User: The target is a bacterial DUF4365 domain-containing protein: MFDYGIDGEVEFRDNSGQPSGRKIYVQLKSGNSYLRTRRSDGREIFDVKHERHLEYWLSQPVDVFLVIRQTDERTGEQTIRWMNVTSYLKNRSDKQSRQIVFDGEPLTMKAVWTLRDDYFPRRSSS

The starting binder is this nanobody: QVQLQESGGGLVQAGGSLRLSCAASGRTSGIYAMAWFRQTPGKEREFVAAIDWSSGKTLYADSVKGRLTISRGNAKNTVSLQMNVLKPDDTAVYYCAALRLESILSLDYWGQGTQVTVSS

The predicted pose of the binder on its target:
């Protein structure tokens, strides 16, 4: 079974509601087993089993976001967090590590709106 | 494909109230959040309020906290924004938005907006 590490893409809409042609790629992981707590510092870790998945993400023409959906087993409440993994991999000091320190933010309307502005900034030229 | 339709805008005197409504139609399965934003001419859209569909938890911008209330509407796939003690600074086009995580076509969906005008 091949898993290339991209589940889909998100295309942002412009202010008229039309497709903008500007995209990000998404890898979605749904489940409570994708993140572990590292004992040394308490950080959440996403383990990548094969170096080729890191290389595949870095080779994409647009940024890849890792999206983790977790469900509280007691309440049924879902938490969806996301992280620009392309930027993380490019900026980290240990380029060889297959551990991703997951510092994902909640995937809220405010976060999506901020990302749209940051990734595809609207020019305020008159 | 998700379509959002706002209603309830209009002209109101300062100190008054309005209730905005937004109905989602089309492929509404997978919607996990809905929100209100507002925009005045020449300024960026600003966040007003959001509601998480699974938990019902709400989030508000500091400028509207205590005056505006987001809630699920009475009709299926609707949200409402109750706006109380309105100020001239609340004058804006109010946009409904939804987040849907189901397919690769789009994450965010937006309505066409409804004008709210608060006169002094």
């Amino acid at each position: 079974m091949f898993d290339y590490g991209i589940d889909g893409e998100v295309e942002f809409r412009d202010n008229s509601g039309q497709p903008s042609g500007r995209k990000i790629y998404v890898q979605l992981k749904s489940g409570n087993s994708y993140l572990r707590t590292r004992r040394s510092d308490g950080r959440e870790i996403f383990d990548v089993k094969h170096e080729r998945h890191l290389e595949y993400w870095l080779s994409q023409p647009v940024d890849v976001f890792l999206v983790i959906r977790q469900t509280d087993e007691r309440t049924g409440e879902q938490t969806i967090r996301w992280m620009n993994v392309t930027s993380y991999l490019k900026n980290r000091s240990d380029k060889q590590s297959r551990q991703i320190v997951f510092d994902g933010e909640p995937l809220t309307m405010k976060a999506v709106w901020t990302l749209r502005d940051d990734y595809f900034p609207r020019r305020s030229s008159s | 494909q998700v379509q959002l339709q706002e209603s309830g805008g209009g002209l109101v005197q300062a100190g008054g109230s309005l209730r905005l409504s937004c109905a989602a139609s089309g492929r509404t399965s997978g919607i996990y959040a809905m929100a209100w934003f507002r925009q005045t001419p020449g300024k960026e859209r600003e966040f007003v309020a959001a509601i998480d569909w699974s938990s019902g938890k709400t989030l508000y911008a500091d400028s509207v906290k205590g005056r505006l209330t987001i809630s699920r509407g009475n009709a299926k796939n609707t949200v409402s924004l109750q706006m109380n003690v309105l100020k001239p600074d609340d004058t804006a086009v109010y946009y409904c938005a939804a987040l849907r995580l189901e397919s690769i076509l789009s994450l965010d969906y937006w309505g066409q907006g409804t004008q709210v005008t608060v006169s002094s």

Where do they meet?

Advisor: Structures and outcomes here are all computed, so every statement about binding is a prediction. Numbering runs sequentially along each chain, not by an antibody scheme. The nanobody's CDR3 loop lies against target strand residues including Val10, Leu28 and Ile80. Its framework and CDR1 help cover a target helix bearing Met109, Val112 and Trp113.

User: The first round puts arginine in place of Leu107 and leucine in place of Tyr109, both in the binder's CDR3. Leu107 packs against target Val10 and Val112, while Tyr109 grazes target Arg13. What happens?

Advisor: The calculation disfavors the pair, and no reliable pose emerges. A charge may suit those valines poorly, but neither mutation can be blamed separately.

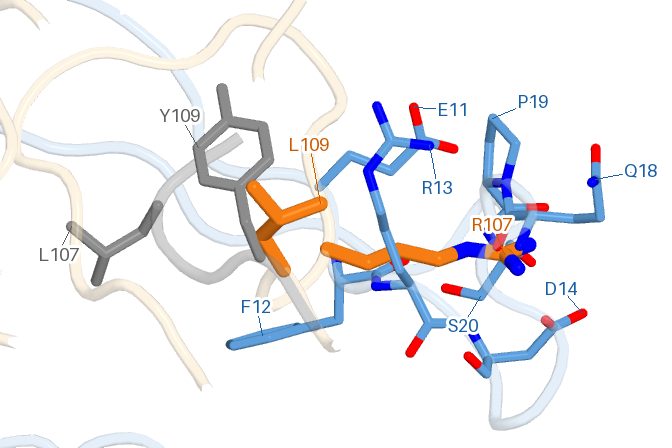
Arginine in place of Leu107 and leucine in place of Tyr109, overlaid on the earlier pose near target Glu11 and Arg13, with old side chains gray, new ones orange and target residues blue. Only one of the repeated predictions is pictured each time, with dashes for its possible hydrogen bonds; the discussion ignores those that don't recur across predictions.

User: What about asparagine in place of Tyr109 alone?

Advisor: This is disfavored too, with the pose uncertain. The tyrosine's faint contact with target Arg13 hardly explains that; perhaps its ring supports the loop.

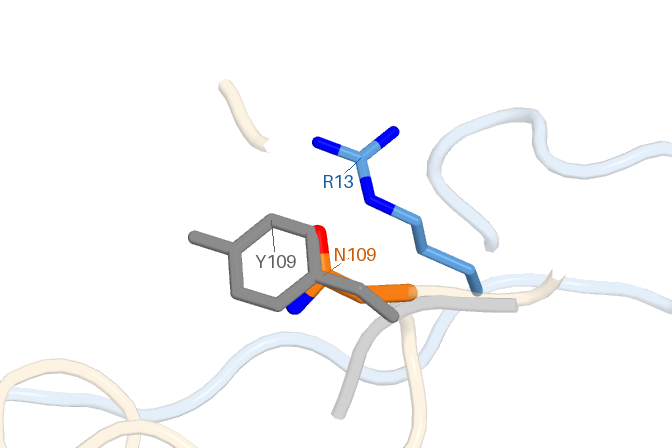
Asparagine in place of Tyr109, overlaid on the earlier pose beside target Arg13.

User: And lysine in place of binder Leu105, which brushes target Glu9?

Advisor: The calculation is indifferent, so the starting design remains the incumbent, the best so far. Lysine only skims target Glu9 and Val10, forming no salt bridge. Hydrogen bonds appear elsewhere, from binder Ser54 to target Gln78's backbone and from binder Leu101's backbone to target Arg69, without net benefit.

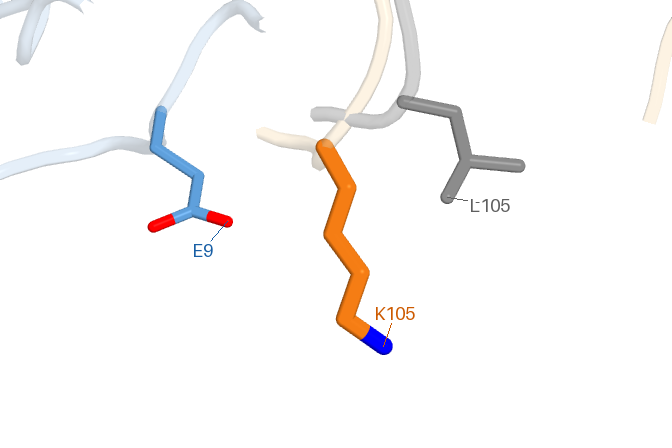
Lysine in place of Leu105, near target Glu9.

User: Binder Leu101 rests on target Leu28 and Ile80. How does phenylalanine in place of Leu101 fare?

Advisor: It comes out about level and is not kept. The ring retains both contacts and reaches target Val67 and Arg69, while binder Asp108 meets target Arg13. The patch apparently accepts a larger hydrophobic group without rewarding it.

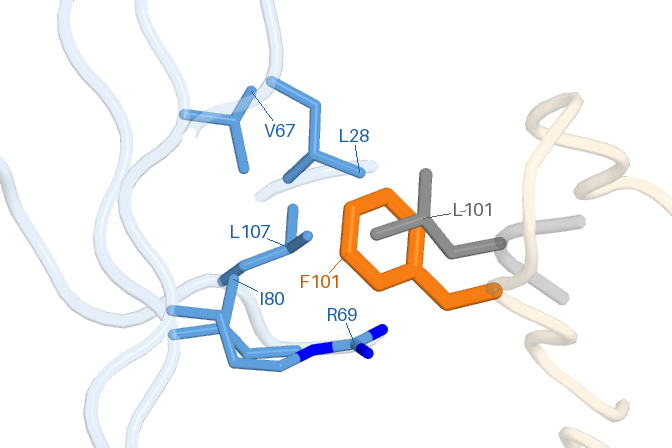
Phenylalanine in place of Leu101, among target Leu28, Val67, Arg69 and Ile80.

User: Binder Leu99 sits against target Met109 and Val112. What does isoleucine in place of Leu99 do?

Advisor: It is disfavored by the calculation, and the binder's placement becomes unclear. Isoleucine is equally greasy but branches nearer the backbone, so shape probably matters beside this helix.

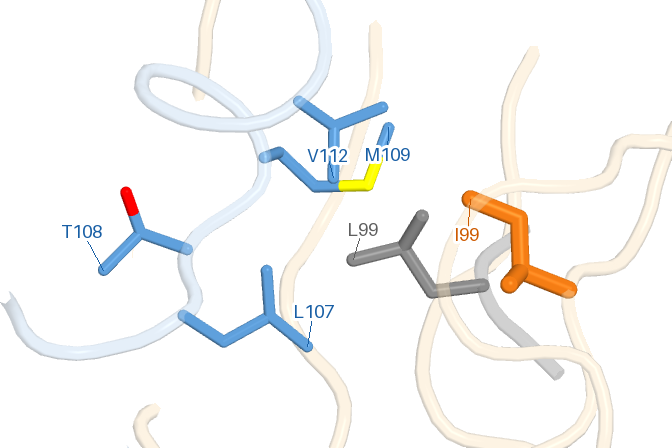
Isoleucine in place of Leu99, near target Met109 and Val112.

User: Binder Ser106 has no consistent target contact. What about leucine in place of Ser106?

Advisor: The calculation disfavors it and yields no dependable pose. No lost contact accounts for this, though the loop may need something small or polar here.

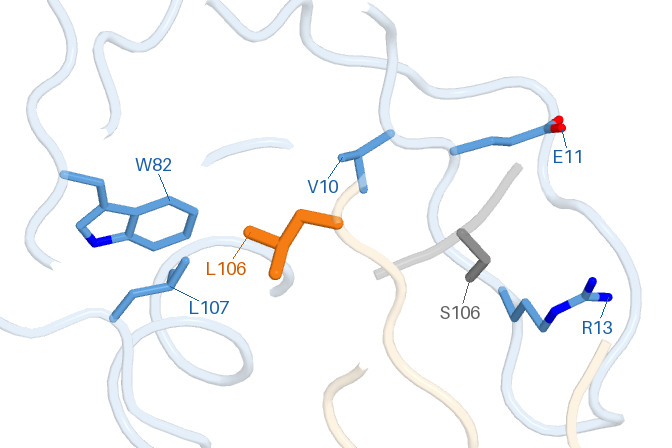
Leucine in place of Ser106, overlaid on the earlier pose near target Val10, Glu11 and Arg13.

User: Suppose the binder takes glutamine in place of Ala98, which just reaches target Met109, and asparagine in place of Leu99, which lies on target Met109 and Val112?

Advisor: Together they are disfavored, with no trustworthy pose. Polar amides plausibly make poor partners for this hydrophobic surface, although their individual effects are unresolved.

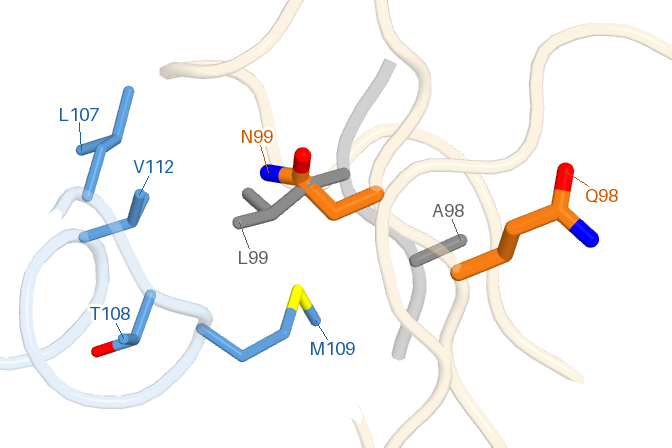
Glutamine in place of Ala98 and asparagine in place of Leu99, near target Met109 and Val112.

User: Binder Lys57, in CDR2, forms a salt bridge with target Glu77, and binder Leu105 brushes target Glu9. What follows from tyrosine in place of Lys57 with arginine in place of Leu105?

Advisor: The combination is disfavored and its pose is doubtful. Tyrosine cannot form that salt bridge, a possible cause since position 105 tolerates lysine's positive charge. Arginine could still contribute.

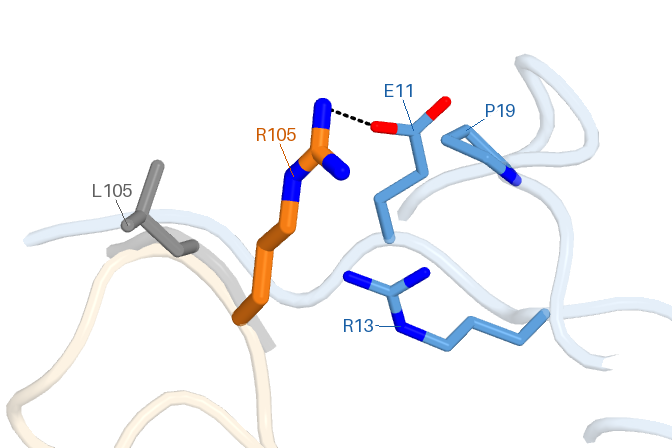
Arginine in place of Leu105, near target Glu11, Arg13 and Pro19.

User: Binder Glu102 makes no steady contact with the target. How about aspartate in place of Glu102?

Advisor: This mutation is favored by the calculation and joins the incumbent. Asp102 hydrogen-bonds to target Arg69 through its own backbone, so the shorter side chain may act by adjusting the loop. The gain comes despite binder Phe37 losing its packing on target Met109, and binder Arg45 its packing on target Trp113.

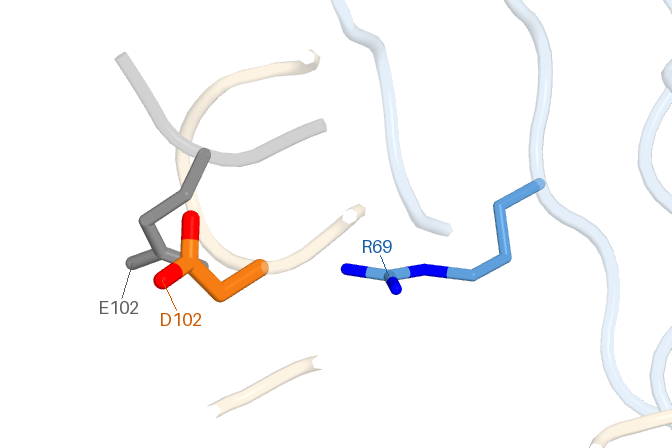
Aspartate in place of Glu102, with the old binder overlaid on the new pose beside target Arg69.

User: Binder Ile104 lies against target Gly8. What happens with glutamine in place of Ile104?

Advisor: The calculation disfavors it. Glutamine scarcely reaches Gly8, and the bond from binder Asp102 to target Arg69 disappears, although binder Glu44 gains a salt bridge with target Arg122. Glycine leaves the strand's backbone exposed, and a compact hydrophobic side chain may cover it better.

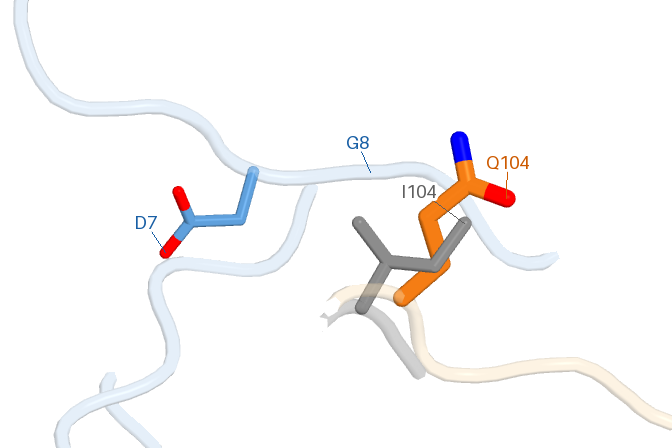
Glutamine in place of Ile104, near target Asp7 and Gly8.

User: In the incumbent, binder Leu105 now nestles against target Val10, Val26 and Leu107. What about phenylalanine in place of Leu105?

Advisor: It is disfavored, leaving the pose unsettled. The rigid ring may crowd that patch. The earlier tolerance of lysine belongs to a design in which this position hardly meets the target.

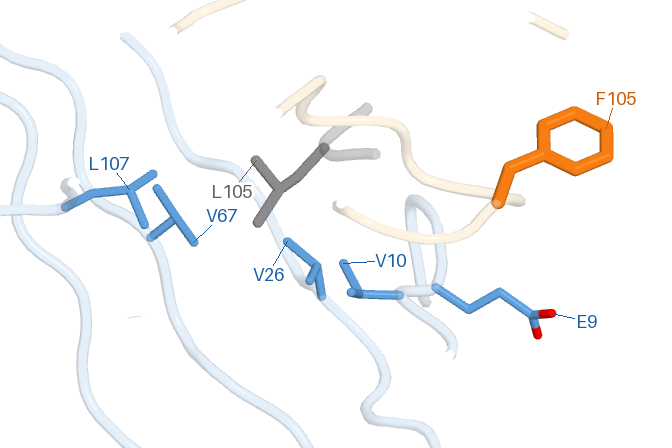
Phenylalanine in place of Leu105, overlaid on the earlier pose near target Val10, Val26 and Leu107.

User: Consider methionine in place of Leu101 with glutamate in place of Asp102. The leucine contacts target Leu28 and Ile80, and the aspartate's backbone bonds to target Arg69. What is the result?

Advisor: The calculation strongly disfavors the pair, and no convincing pose results. Restoring glutamate undoes the earlier gain, and flexible methionine may add to the cost by anchoring the loop less firmly.

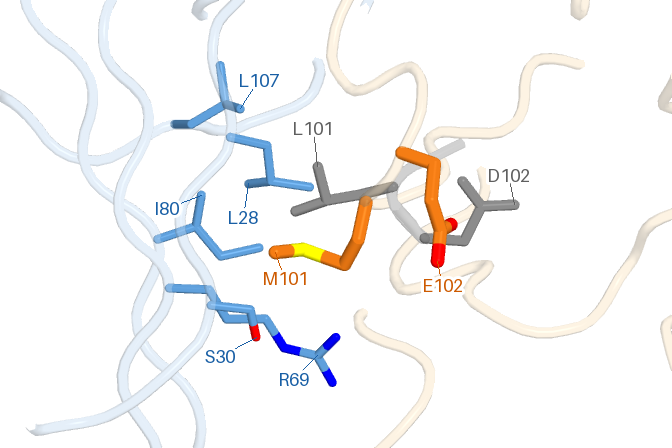
Methionine in place of Leu101 and glutamate in place of Asp102, near target Leu28, Arg69 and Ile80.

User: Binder Ser103 lightly touches target Asp7 and Leu28. Does aspartate in place of Ser103 change anything?

Advisor: The result is essentially a tie, and the incumbent stays. Aspartate grazes only Leu28, while binder Glu44 gains a hydrogen bond to target Asn15. This position seems peripheral enough to accept a charge.

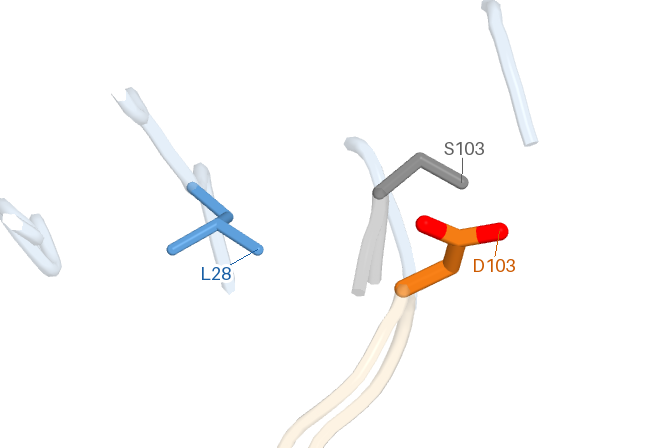
Aspartate in place of Ser103, beside target Leu28.

User: Binder Ala33, in CDR1, packs against target Met109, and binder Leu101 against target Leu28 and Ile80. What about glutamate in place of Ala33 with isoleucine in place of Leu101?

Advisor: The pair is strongly favored by the calculation, and both mutations enter the incumbent. The pose shifts. Glu33 lies on target Thr108 and hydrogen-bonds to target Met109's backbone, while Ile101 keeps the leucine's partners.

Binder Phe37 regains target Met109, and binder Arg45's backbone bonds to target Trp113. Meanwhile, binder Tyr32 leaves target Leu107, the Asp102 bond to target Arg69 is lost, and binder Glu44 nears the like-charged target Asp117. Glutamate may satisfy an exposed backbone NH at the helix's start, but neither mutation is tested alone, so the credit belongs to the pair.

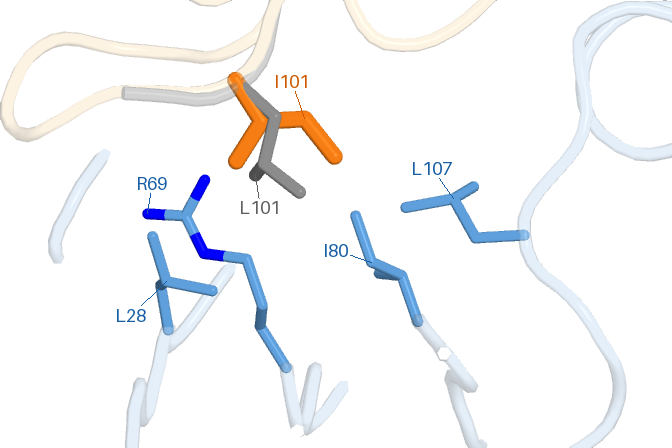
Isoleucine in place of Leu101, among target Leu28, Arg69, Ile80 and Leu107.

User: And lysine in place of binder Ala98, which has only a glancing contact with target Met109?

Advisor: The calculation disfavors it. Lysine also just skims Met109, and neighboring binder Ala97 loses its packing on that methionine. A long side chain may disturb the base of CDR3.

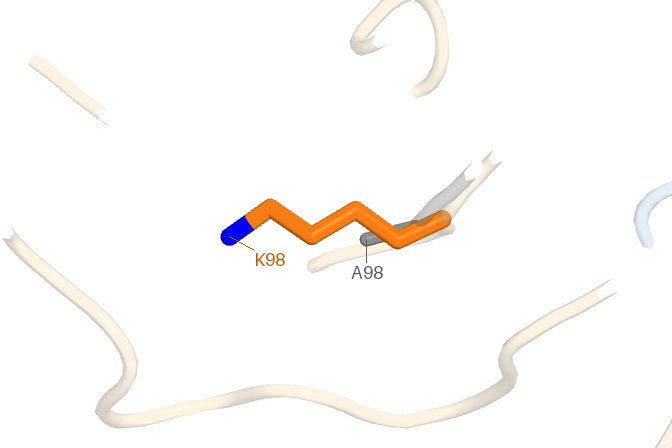
Lysine in place of Ala98, with no target residue close enough to be drawn.

User: Which design is best overall?

Advisor: It carries glutamate in place of Ala33, isoleucine in place of Leu101 and aspartate in place of Glu102. The calculation favors it far above the start, with moderate confidence in its interface.

Its sequence is: QVQLQESGGGLVQAGGSLRLSCAASGRTSGIYEMAWFRQTPGKEREFVAAIDWSSGKTLYADSVKGRLTISRGNAKNTVSLQMNVLKPDDTAVYYCAALRIDSILSLDYWGQGTQVTVSS

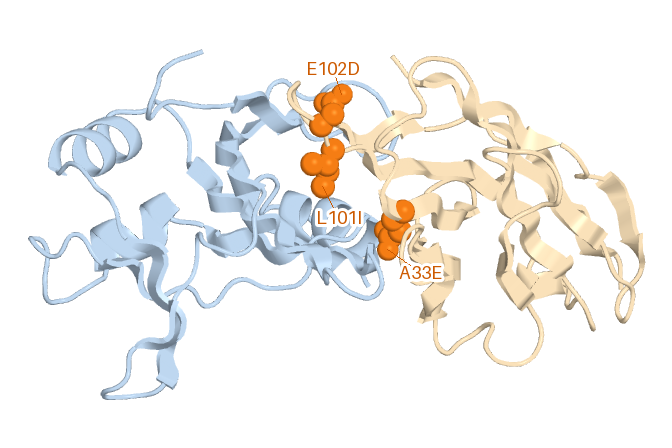
The final complex, with the target pale blue, the binder pale orange and side chains that differ from the start as orange spheres.

User: What does this target want from a binder?

Advisor: The predictions favor hydrophobic cover over its helix. Binder Ala35, Phe37, Ala97, Leu99 and Trp110 surround target Met109, and binder Phe37, Arg45 and Trp110 meet target Trp113. A second patch, target Leu28 and Ile80, takes a hydrophobic side chain at binder position 101, with binder Tyr32 also on Ile80.

Polar contacts border these patches: binder Glu33 bonds to target Met109's backbone, binder Ser54 to target Gln78's backbone, and the framework to target Asn15. Glu33 is favored together with Ile101, and aspartate is preferred to glutamate at 102.

In the binder, the predictions favor keeping leucine at 99, isoleucine at 104, tyrosine at 109 and small residues at 98 and 106. They weigh against phenylalanine at 105 and, less clearly because the mutations come in pairs, against methionine at 101, arginine at 107 and tyrosine at 57. Extra bulk or extra contacts alone do not reliably improve predicted binding.